# Mutating a minibinder against an IrrE N-terminal-like domain-containing protein

The starting design is a 63-residue minibinder whose four helices and connecting loops sit against a mostly helical surface of its target, an IrrE N-terminal-like domain-containing protein. All structures and binding effects here are inferred by computation, not observed in experiments.

Target sequence: MTTPVDRLLLDFADTIGVTIEYTRMPSEHDGIYDHDARRIRLRRGMSARHHRSVLAHELGHAAFGDEPTRFGPVRAKQERRAEEWAALRLIDLDDYRHLESVHSGHPGAIAVDLDVMRSTVIAFQGLLERLGDAVYVRPRMGAGMWDRREGVA

Starting binder: MPTISEKYGLDYPKVFDFLKALEQAVPNVDKDKIRATLRKFFEENGLDLSEVDRVMRDVLGFD

Computed backbone of the complex, before any changes:
């Protein structure tokens, strides 16, 4: 079974009334969440790391109550927030902070040490950057943003 | 290739503190509790409270 994270994910599924089924999946899908049925279907035979990633992503859809949509902007929003929710569940924040320093932010190296998918780290980094940009961008242009640094991208 | 911490300097640990509070605040995604957590973070850090709903919508993905 099971790392502590695996138990956390399974306990959350039970808490919100979501069932998990392992079945043959179309070639382009590792997992799918059906909100009407409150059911996650997962591809059989994934590695433990890949399985945690897919399960956490589908649980993100469940946590937000995502329903199918063909409207691209809404679909993209659903996918982004589900993946970011998964990243928050899978990544220990204190470990990430340490490993970001150790690996100079390289997501592949960080992912290996956290035992998560590279895409999970990329999603986590994207959330951190968007939050930082929204929170710490100065309200007035030129007010200290560039006063201590030159050439920062 | 600056790290995210290098990009934001001394303010970056505060974003981590907020995410820790958010991660612990609700087992389900509860919009009102998340907004309250974000508002508290803004108050504690002297940030513009009028921006809370924009961050909820544009960063965290709530309608």
């Amino acid at each position: 079974m099971t790392t502590p994270v695996d138990r956390l994910l399974l306990d959350f599924a039970d808490t919100i009334g979501v069932t998990i089924e392992y079945t043959r999946m179309p070639s382009e899908h590792d997992g799918i969440y059906d909100h009407d049925a409150r059911r996650i279907r997962l591809r059989r035979g994934m590695s433990a790391r890949h399985h945690r990633s897919v399960l956490a992503h589908e649980l993100g859809h469940a946590a937000f109550g995502d329903e199918p949509t063909r409207f691209g902007p809404v679909r993209a929003k659903q996918e982004r927030r589900a993946e970011e929710w998964a990243a928050l569940r899978l990544i220990d924040l204190d470990d990430y902070r340490h490993l970001e320093s150790v690996h100079s932010g390289h997501p592949g190296a960080i992912a290996v040490d956290l035992d998560v998918m590279r895409s999970t780290v990329i999603a986590f980094q994207g959330l951190l950057e968007r939050l930082g940009d929204a929170v710490y961008v100065r309200p007035r242009m030129g007010a200290g943003m560039w006063d201590r640094r030159e050439g920062v991208a | 290739m600056p790290t995210i911490s290098e990009k934001y300097g001394l303010d970056y640990p505060k974003v981590f503190d907020f995410l820790k509070a958010l991660e612990q605040a609700v087992p389900n995604v509860d919009k009102d509790k998340i907004r309250a957590t974000l508002r508290k973070f803004f108050e504690e850090n002297g940030l513009d409270l009028s921006e809370v709903d924009r961050v909820m919508r544009d960063v965290l993905g709530f309608d």

Binder helix 1 lies against target Glu100 and the stretch from Leu128 to Asp133. Helix 2 covers target Leu93 and Leu131, helix 3 meets Val135, and helix 4 rests on Arg130. The binder's tail reaches target Phe64, Lys77 and Arg81. Each mutant is built on and compared with the template, meaning the best design so far.

## Around the target's Leu128 and Leu131

The first mutant is I4Y/F42Y. Binder Ile4, in helix 1, rests on target Leu128 and hydrogen-bonds through its backbone to Glu100, while binder Phe42, in helix 3, lies against target Val135. The mutant ranks higher and becomes the template. Tyr4 keeps the old contacts and adds target Gly132, whereas Tyr42 only grazes the surface. The longer reach at position 4 may explain the gain, but neither mutation is tested alone.

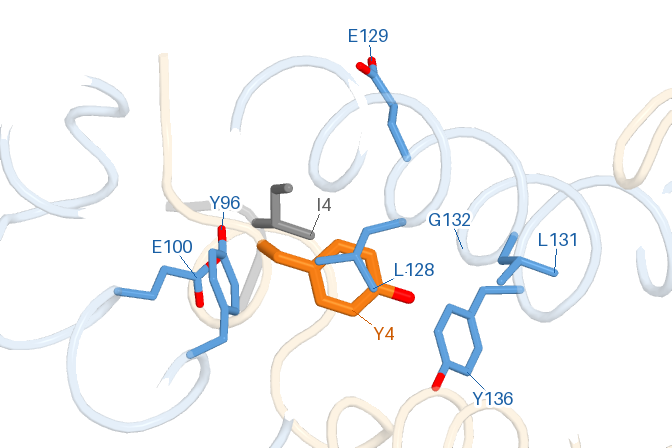
I4Y near target Glu100, Leu128 and Gly132, with the old side chain gray, the new one orange and target residues blue. The close-ups each come from a single predicted structure, whose polar contacts are dashed; the discussion ignores those that don't recur across predictions.

F18V/L60E shrinks binder Phe18, which leans from helix 2 onto target Leu131, and puts a charge in place of Leu60, which brushes target Arg81 and Leu127 from helix 4. Predicted affinity falls sharply. No reliable bound arrangement emerges, so contacts cannot explain the loss, though both hydrophobic residues may support the binder's own fold.

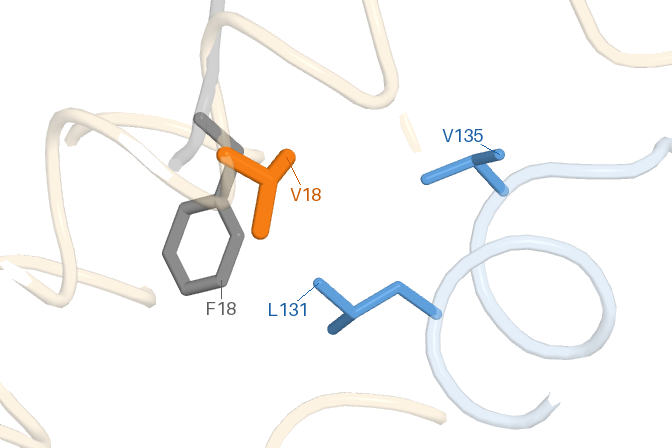
F18V beside target Leu131 and Val135.

D58V/V59F alters two neighbours in helix 4. Binder Asp58 skims target Arg80 and Arg130, while binder Val59 nestles against target Arg130 and Leu131, with a backbone hydrogen bond to the arginine. The pair is predicted to be very harmful. Again the binder cannot be placed with confidence. Phenylalanine may be too bulky for the valine's site, although losing the aspartate could also matter.

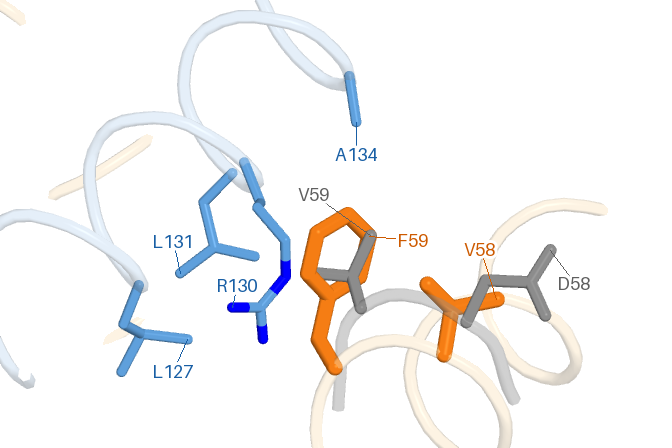
D58V and V59F near target Leu127, Arg130 and Leu131.

## Helix 2 and the target's Trp85 to Arg97

P27L replaces binder Pro27, which touches target Phe12 from the end of helix 2. Computed binding goes up, and the mutation is kept. Leu27 settles among target Trp85, Leu88 and Arg89, its backbone hydrogen-bonding to Trp85, and binder Val26 now meets target Leu88. Leucine probably fills this largely nonpolar patch better, and it suits a helix better than proline.

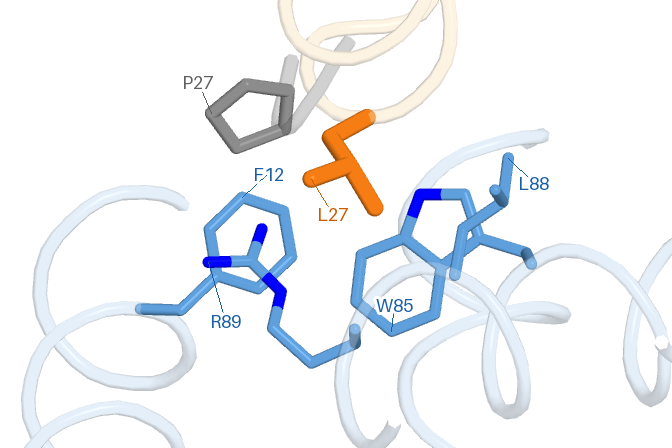
P27L among target Phe12, Trp85, Leu88 and Arg89.

F16R/Y42F changes binder Phe16, which lies on target Leu93 and Arg97, and reverts Tyr42, which by now contacts target Val135 and hydrogen-bonds to the backbone of Ala134. Predicted affinity rises, and both mutations enter the template. In a shifted pose, Arg16 keeps both neighbours despite sharing a positive charge with target Arg97, and Phe42 stays on target Val135. Binder Tyr8, Leu10 and Val15 gain packing, so the benefit may come from reseating the interface, with neither mutation separately accountable.

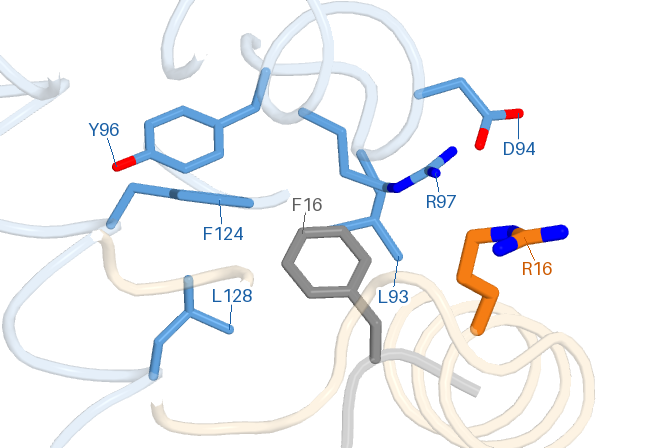
F16R beside target Leu93, Asp94 and Arg97.

L27W enlarges binder Leu27 in its site among target Trp85, Leu88 and Arg89. The mutant ranks far lower, so leucine stays. Trp27 reaches target Leu9 and Phe12 but gives up Leu88 and its own backbone hydrogen bond to Trp85. The indole seems too large to sit where leucine does.

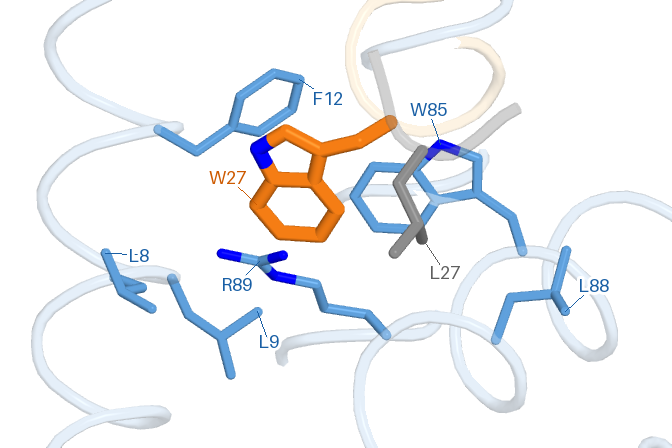
L27W with target Leu9, Phe12, Trp85 and Leu88.

## The tail and the loop after helix 1

F62D puts an acid in the tail, where binder Phe62 lies against target Phe64. Computed binding goes down steeply, and the mutation is dropped. Asp62 finds no lasting partner, the pose moves, and even the distant salt bridge from binder Asp11 to target Arg97 is lost. The aromatic pair probably anchors this end in a way a small carboxylate cannot.

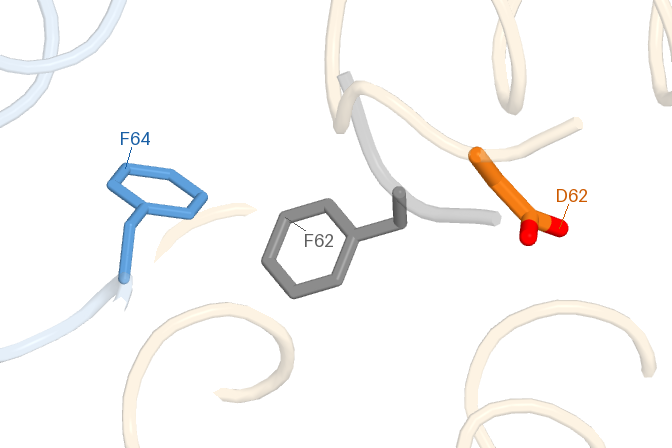
F62D next to target Phe64.

G9W adds a large ring at binder Gly9, a loop residue with no consistent target contact. The mutation is predicted to be harmless, ranking about level with the template, and is not adopted. The pose shifts, but Trp9 also finds nothing to hold, which may be why its bulk matters so little.

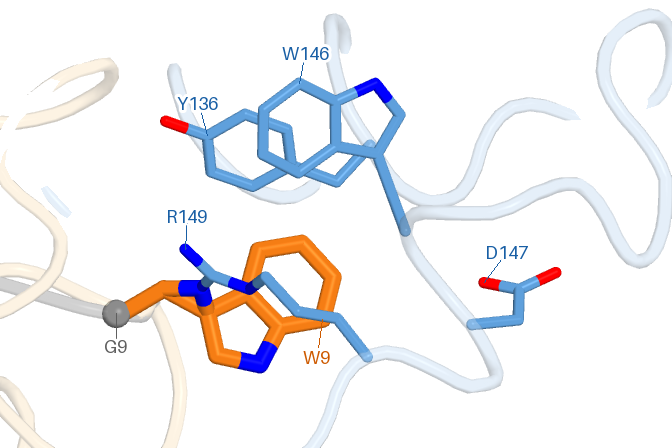
G9W with target Tyr136, Trp146 and Arg149.

## Beside the target's Leu88

E23G removes the side chain of binder Glu23, which presses on target Leu88 from helix 2. This is predicted to be helpful and is carried forward. Gly23 hardly reaches the leucine, while binder Tyr4 regains target Leu128. Since glycine usually weakens a helix, the gain may reflect relief from holding a long, charged group against a nonpolar surface.

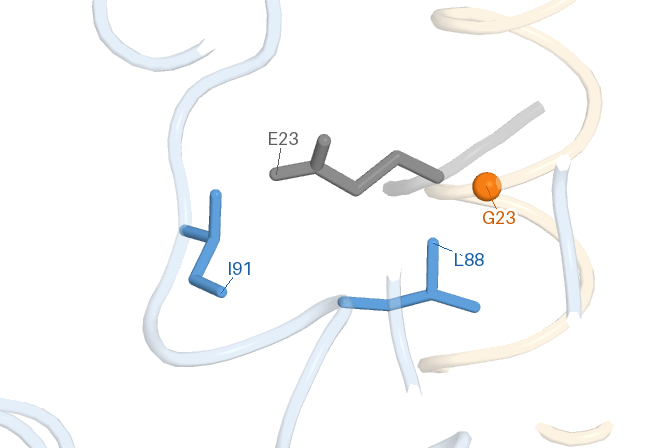
E23G near target Leu88 and Ile91.

E6R/G23R places arginines at binder Glu6, which has no regular target partner in helix 1, and at Gly23, in faint contact with target Leu88. Predicted affinity falls, and the template stands. Arg6 stays free, while Arg23 rests on target Leu88 and hydrogen-bonds to the backbones of Leu88 and Arg89. However, the pose shifts and binder Tyr4, Tyr8 and Phe41 lose contacts, suggesting a local gain paid for elsewhere.

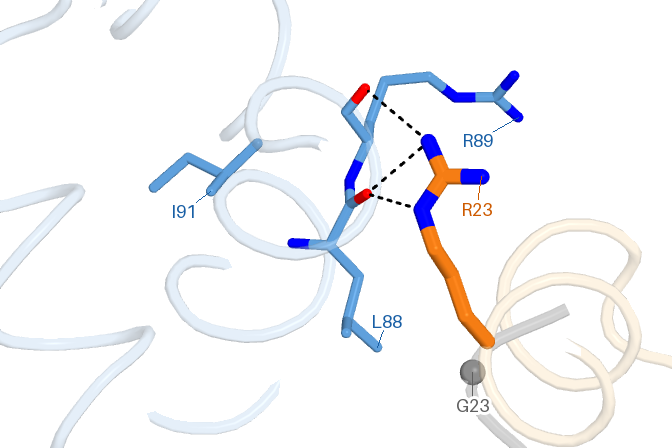
G23R against target Leu88, Arg89 and Ile91.

## Helix 1 and its adjoining loop

Y4P/K33A replaces binder Tyr4, which touches target Gln125 and Leu128 and has a backbone hydrogen bond to Glu100, along with binder Lys33, which has no stable target contact in helix 3. The mutant ranks lower. Pro4 merely rests on target Glu100, Ala33 remains unengaged, and binder Tyr8 loses its hydrogen bond to target Asp133. Proline, lacking both an aromatic ring and a backbone NH, is the likelier cause.

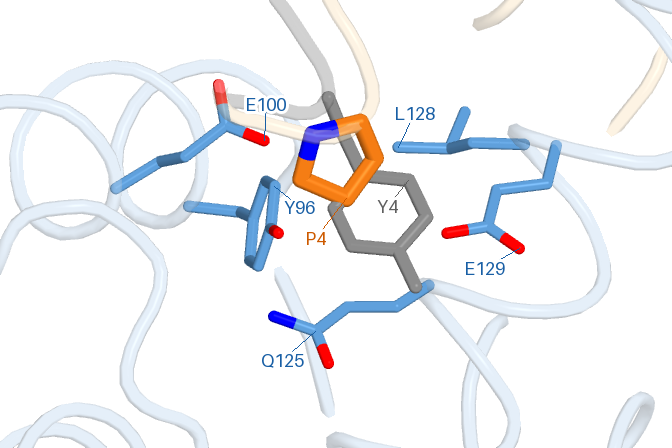
Y4P near target Glu100, Gln125 and Leu128.

Y8S/L10M changes binder Tyr8, which lies along target Leu128, Glu129, Gly132 and Val137 and hydrogen-bonds to Asp133 and Tyr136, and binder Leu10, which sits among target Leu93, Arg97 and Leu128. Computed binding goes down. In the altered pose, Ser8 has no firm contact and Met10 meets target Arg148 instead. Vacating either site could account for the loss.

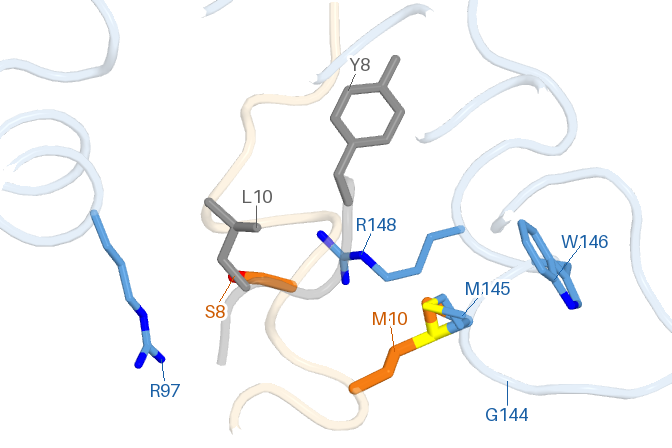
Y8S and L10M near target Arg97, Trp146 and Arg148, with the old binder laid onto the new pose.

## Patches around the target's Trp85, Val135 and Trp146

L27M/F42I swaps hydrophobic residues at binder Leu27, on target Trp85, Leu88 and Arg89, and at binder Phe42, on target Val135. The combination is predicted to be strongly harmful. Met27 keeps the backbone hydrogen bond to target Trp85 but no longer packs against it, and Ile42 loses its hold on the target. Shape apparently matters beyond hydrophobicity at one or both sites.

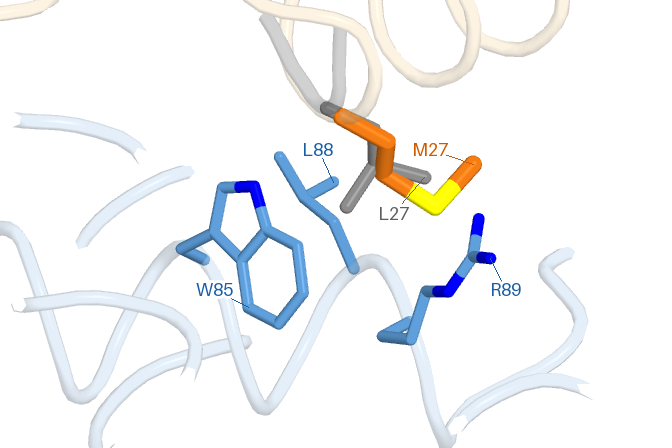
L27M among target Trp85, Leu88 and Arg89.

Y12W widens the ring of binder Tyr12, a loop residue touching target Trp146 and Arg149. Predicted affinity is about unchanged, so tyrosine stays. Trp12 lies on target Leu93 and Arg97 in a shifted pose. Binder Tyr4 gains a hydrogen bond to the backbone of target Leu128, while binder Ser5 loses its bonds to target Glu100, so the changes plausibly cancel.

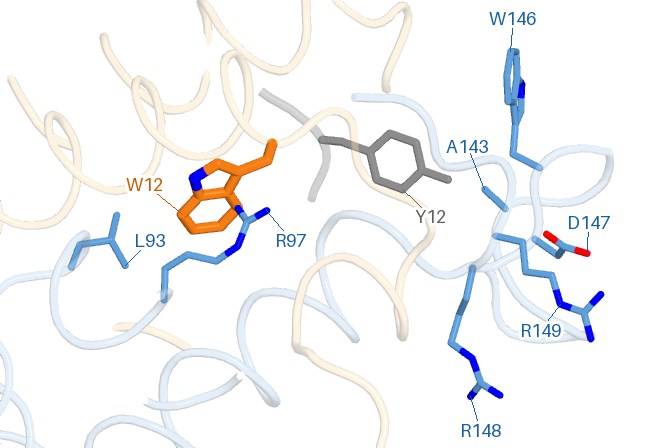
Y12W with target Leu93, Arg97, Trp146 and Arg149.

L27V/L60D shortens binder Leu27, still on target Trp85, Leu88 and Arg89, and substitutes an acid for binder Leu60, which skims target Arg81, Leu127 and Arg130. This mutant ranks much lower. The pose moves, Val27 falls short of target Leu88, and Asp60 only brushes target Arg81. Both mutants with an acid at position 60 fare very poorly, hinting at a structural role for leucine, although each carries a second mutation.

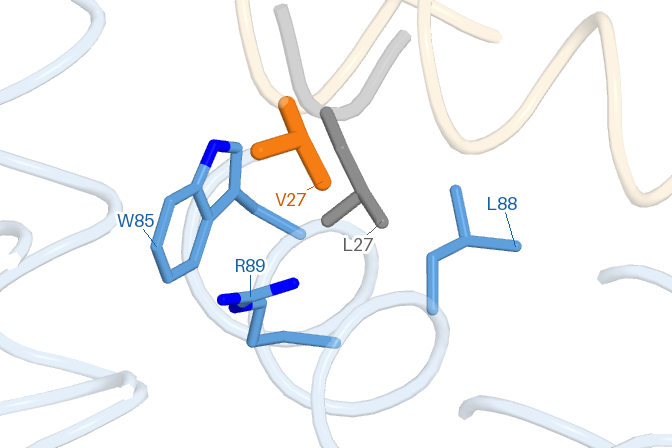
L27V beside target Trp85, Leu88 and Arg89.

## The middle of helix 2

L19F/F62H changes binder Leu19, in contact with target Leu93, and binder Phe62, paired with target Phe64. Computed binding goes down. Phe19 adds target Leu88, Phe124, Leu128 and Leu131, and His62 keeps its partner, but the binder shifts and its Tyr8 and Leu10 lose contacts. The new bulk may pry that region away, or the more polar histidine may anchor the tail less well.

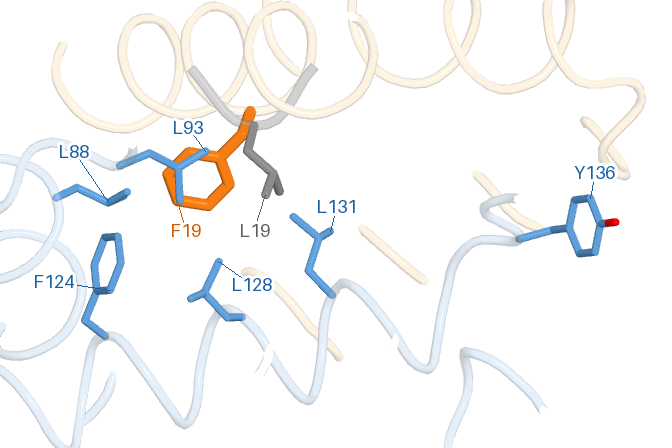
L19F among target Leu88, Leu93, Phe124 and Leu128.

E6L/F18Y replaces the unengaged binder Glu6 and adds a hydroxyl to binder Phe18, now only grazing target Leu131 and Tyr136. The pair is predicted to be harmful. Neither new residue holds the target, and binder Tyr8, Leu10 and Tyr12 lose contacts as the pose moves. The hydroxyl may be unwelcome in nonpolar surroundings, but the contacts do not settle the cause.

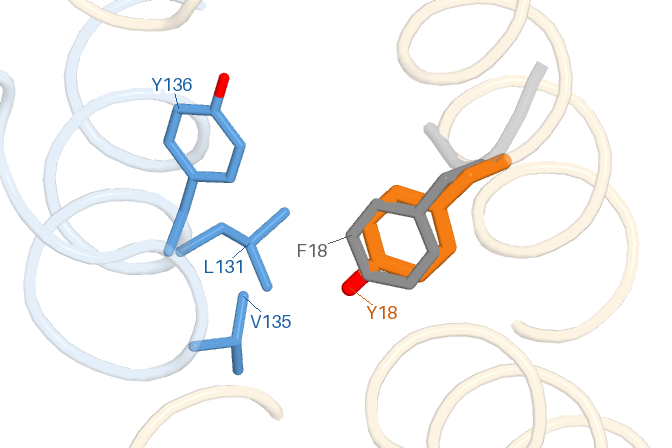
F18Y near target Leu131, Val135 and Tyr136.

## The whole interface

The best design carries I4Y/F16R/E23G/P27L, with position 42 back at phenylalanine. It ranks far higher than the starting design, and its interface is predicted with confidence.

Final binder: MPTYSEKYGLDYPKVRDFLKALGQAVLNVDKDKIRATLRKFFEENGLDLSEVDRVMRDVLGFD

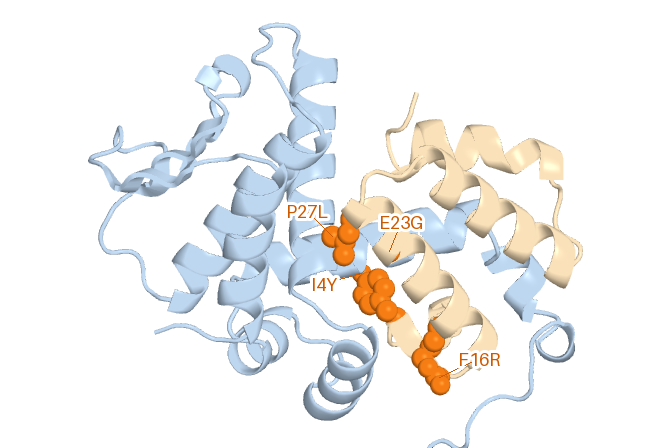
The final complex, with the target pale blue, the binder pale orange and side chains that differ from the start as orange spheres.

The predictions most clearly favor leucine at binder position 27, fitted against target Trp85, Leu88 and Arg89, phenylalanine at 62 against target Phe64, and glycine over glutamate at 23. Each preference rests on a single-mutation comparison.

Paired mutations lend weaker support to aromatic rings at binder positions 4 and 8 along the target helix bearing Leu128, leucines at 10 and 19 on target Leu93, phenylalanine at 42 on target Val135, and a compact valine at 59. Polar links surround this packing in the final model: binder helix 1 hydrogen-bonds to target Glu100 and Asp133, and salt bridges join binder Arg16 and Lys20 to target Asp94, binder Asp11 to target Arg97, and binder Asp63 to target Lys77.

The predictions disfavor tryptophan at binder position 27 and aspartate at 62. Less directly, they argue against acids at 60, proline at 4, arginine at 23 and replacing Phe18, however little it touches the target. They favor side chains that fit while leaving the rest of the binder seated, since extra contacts at one site often come with losses at another.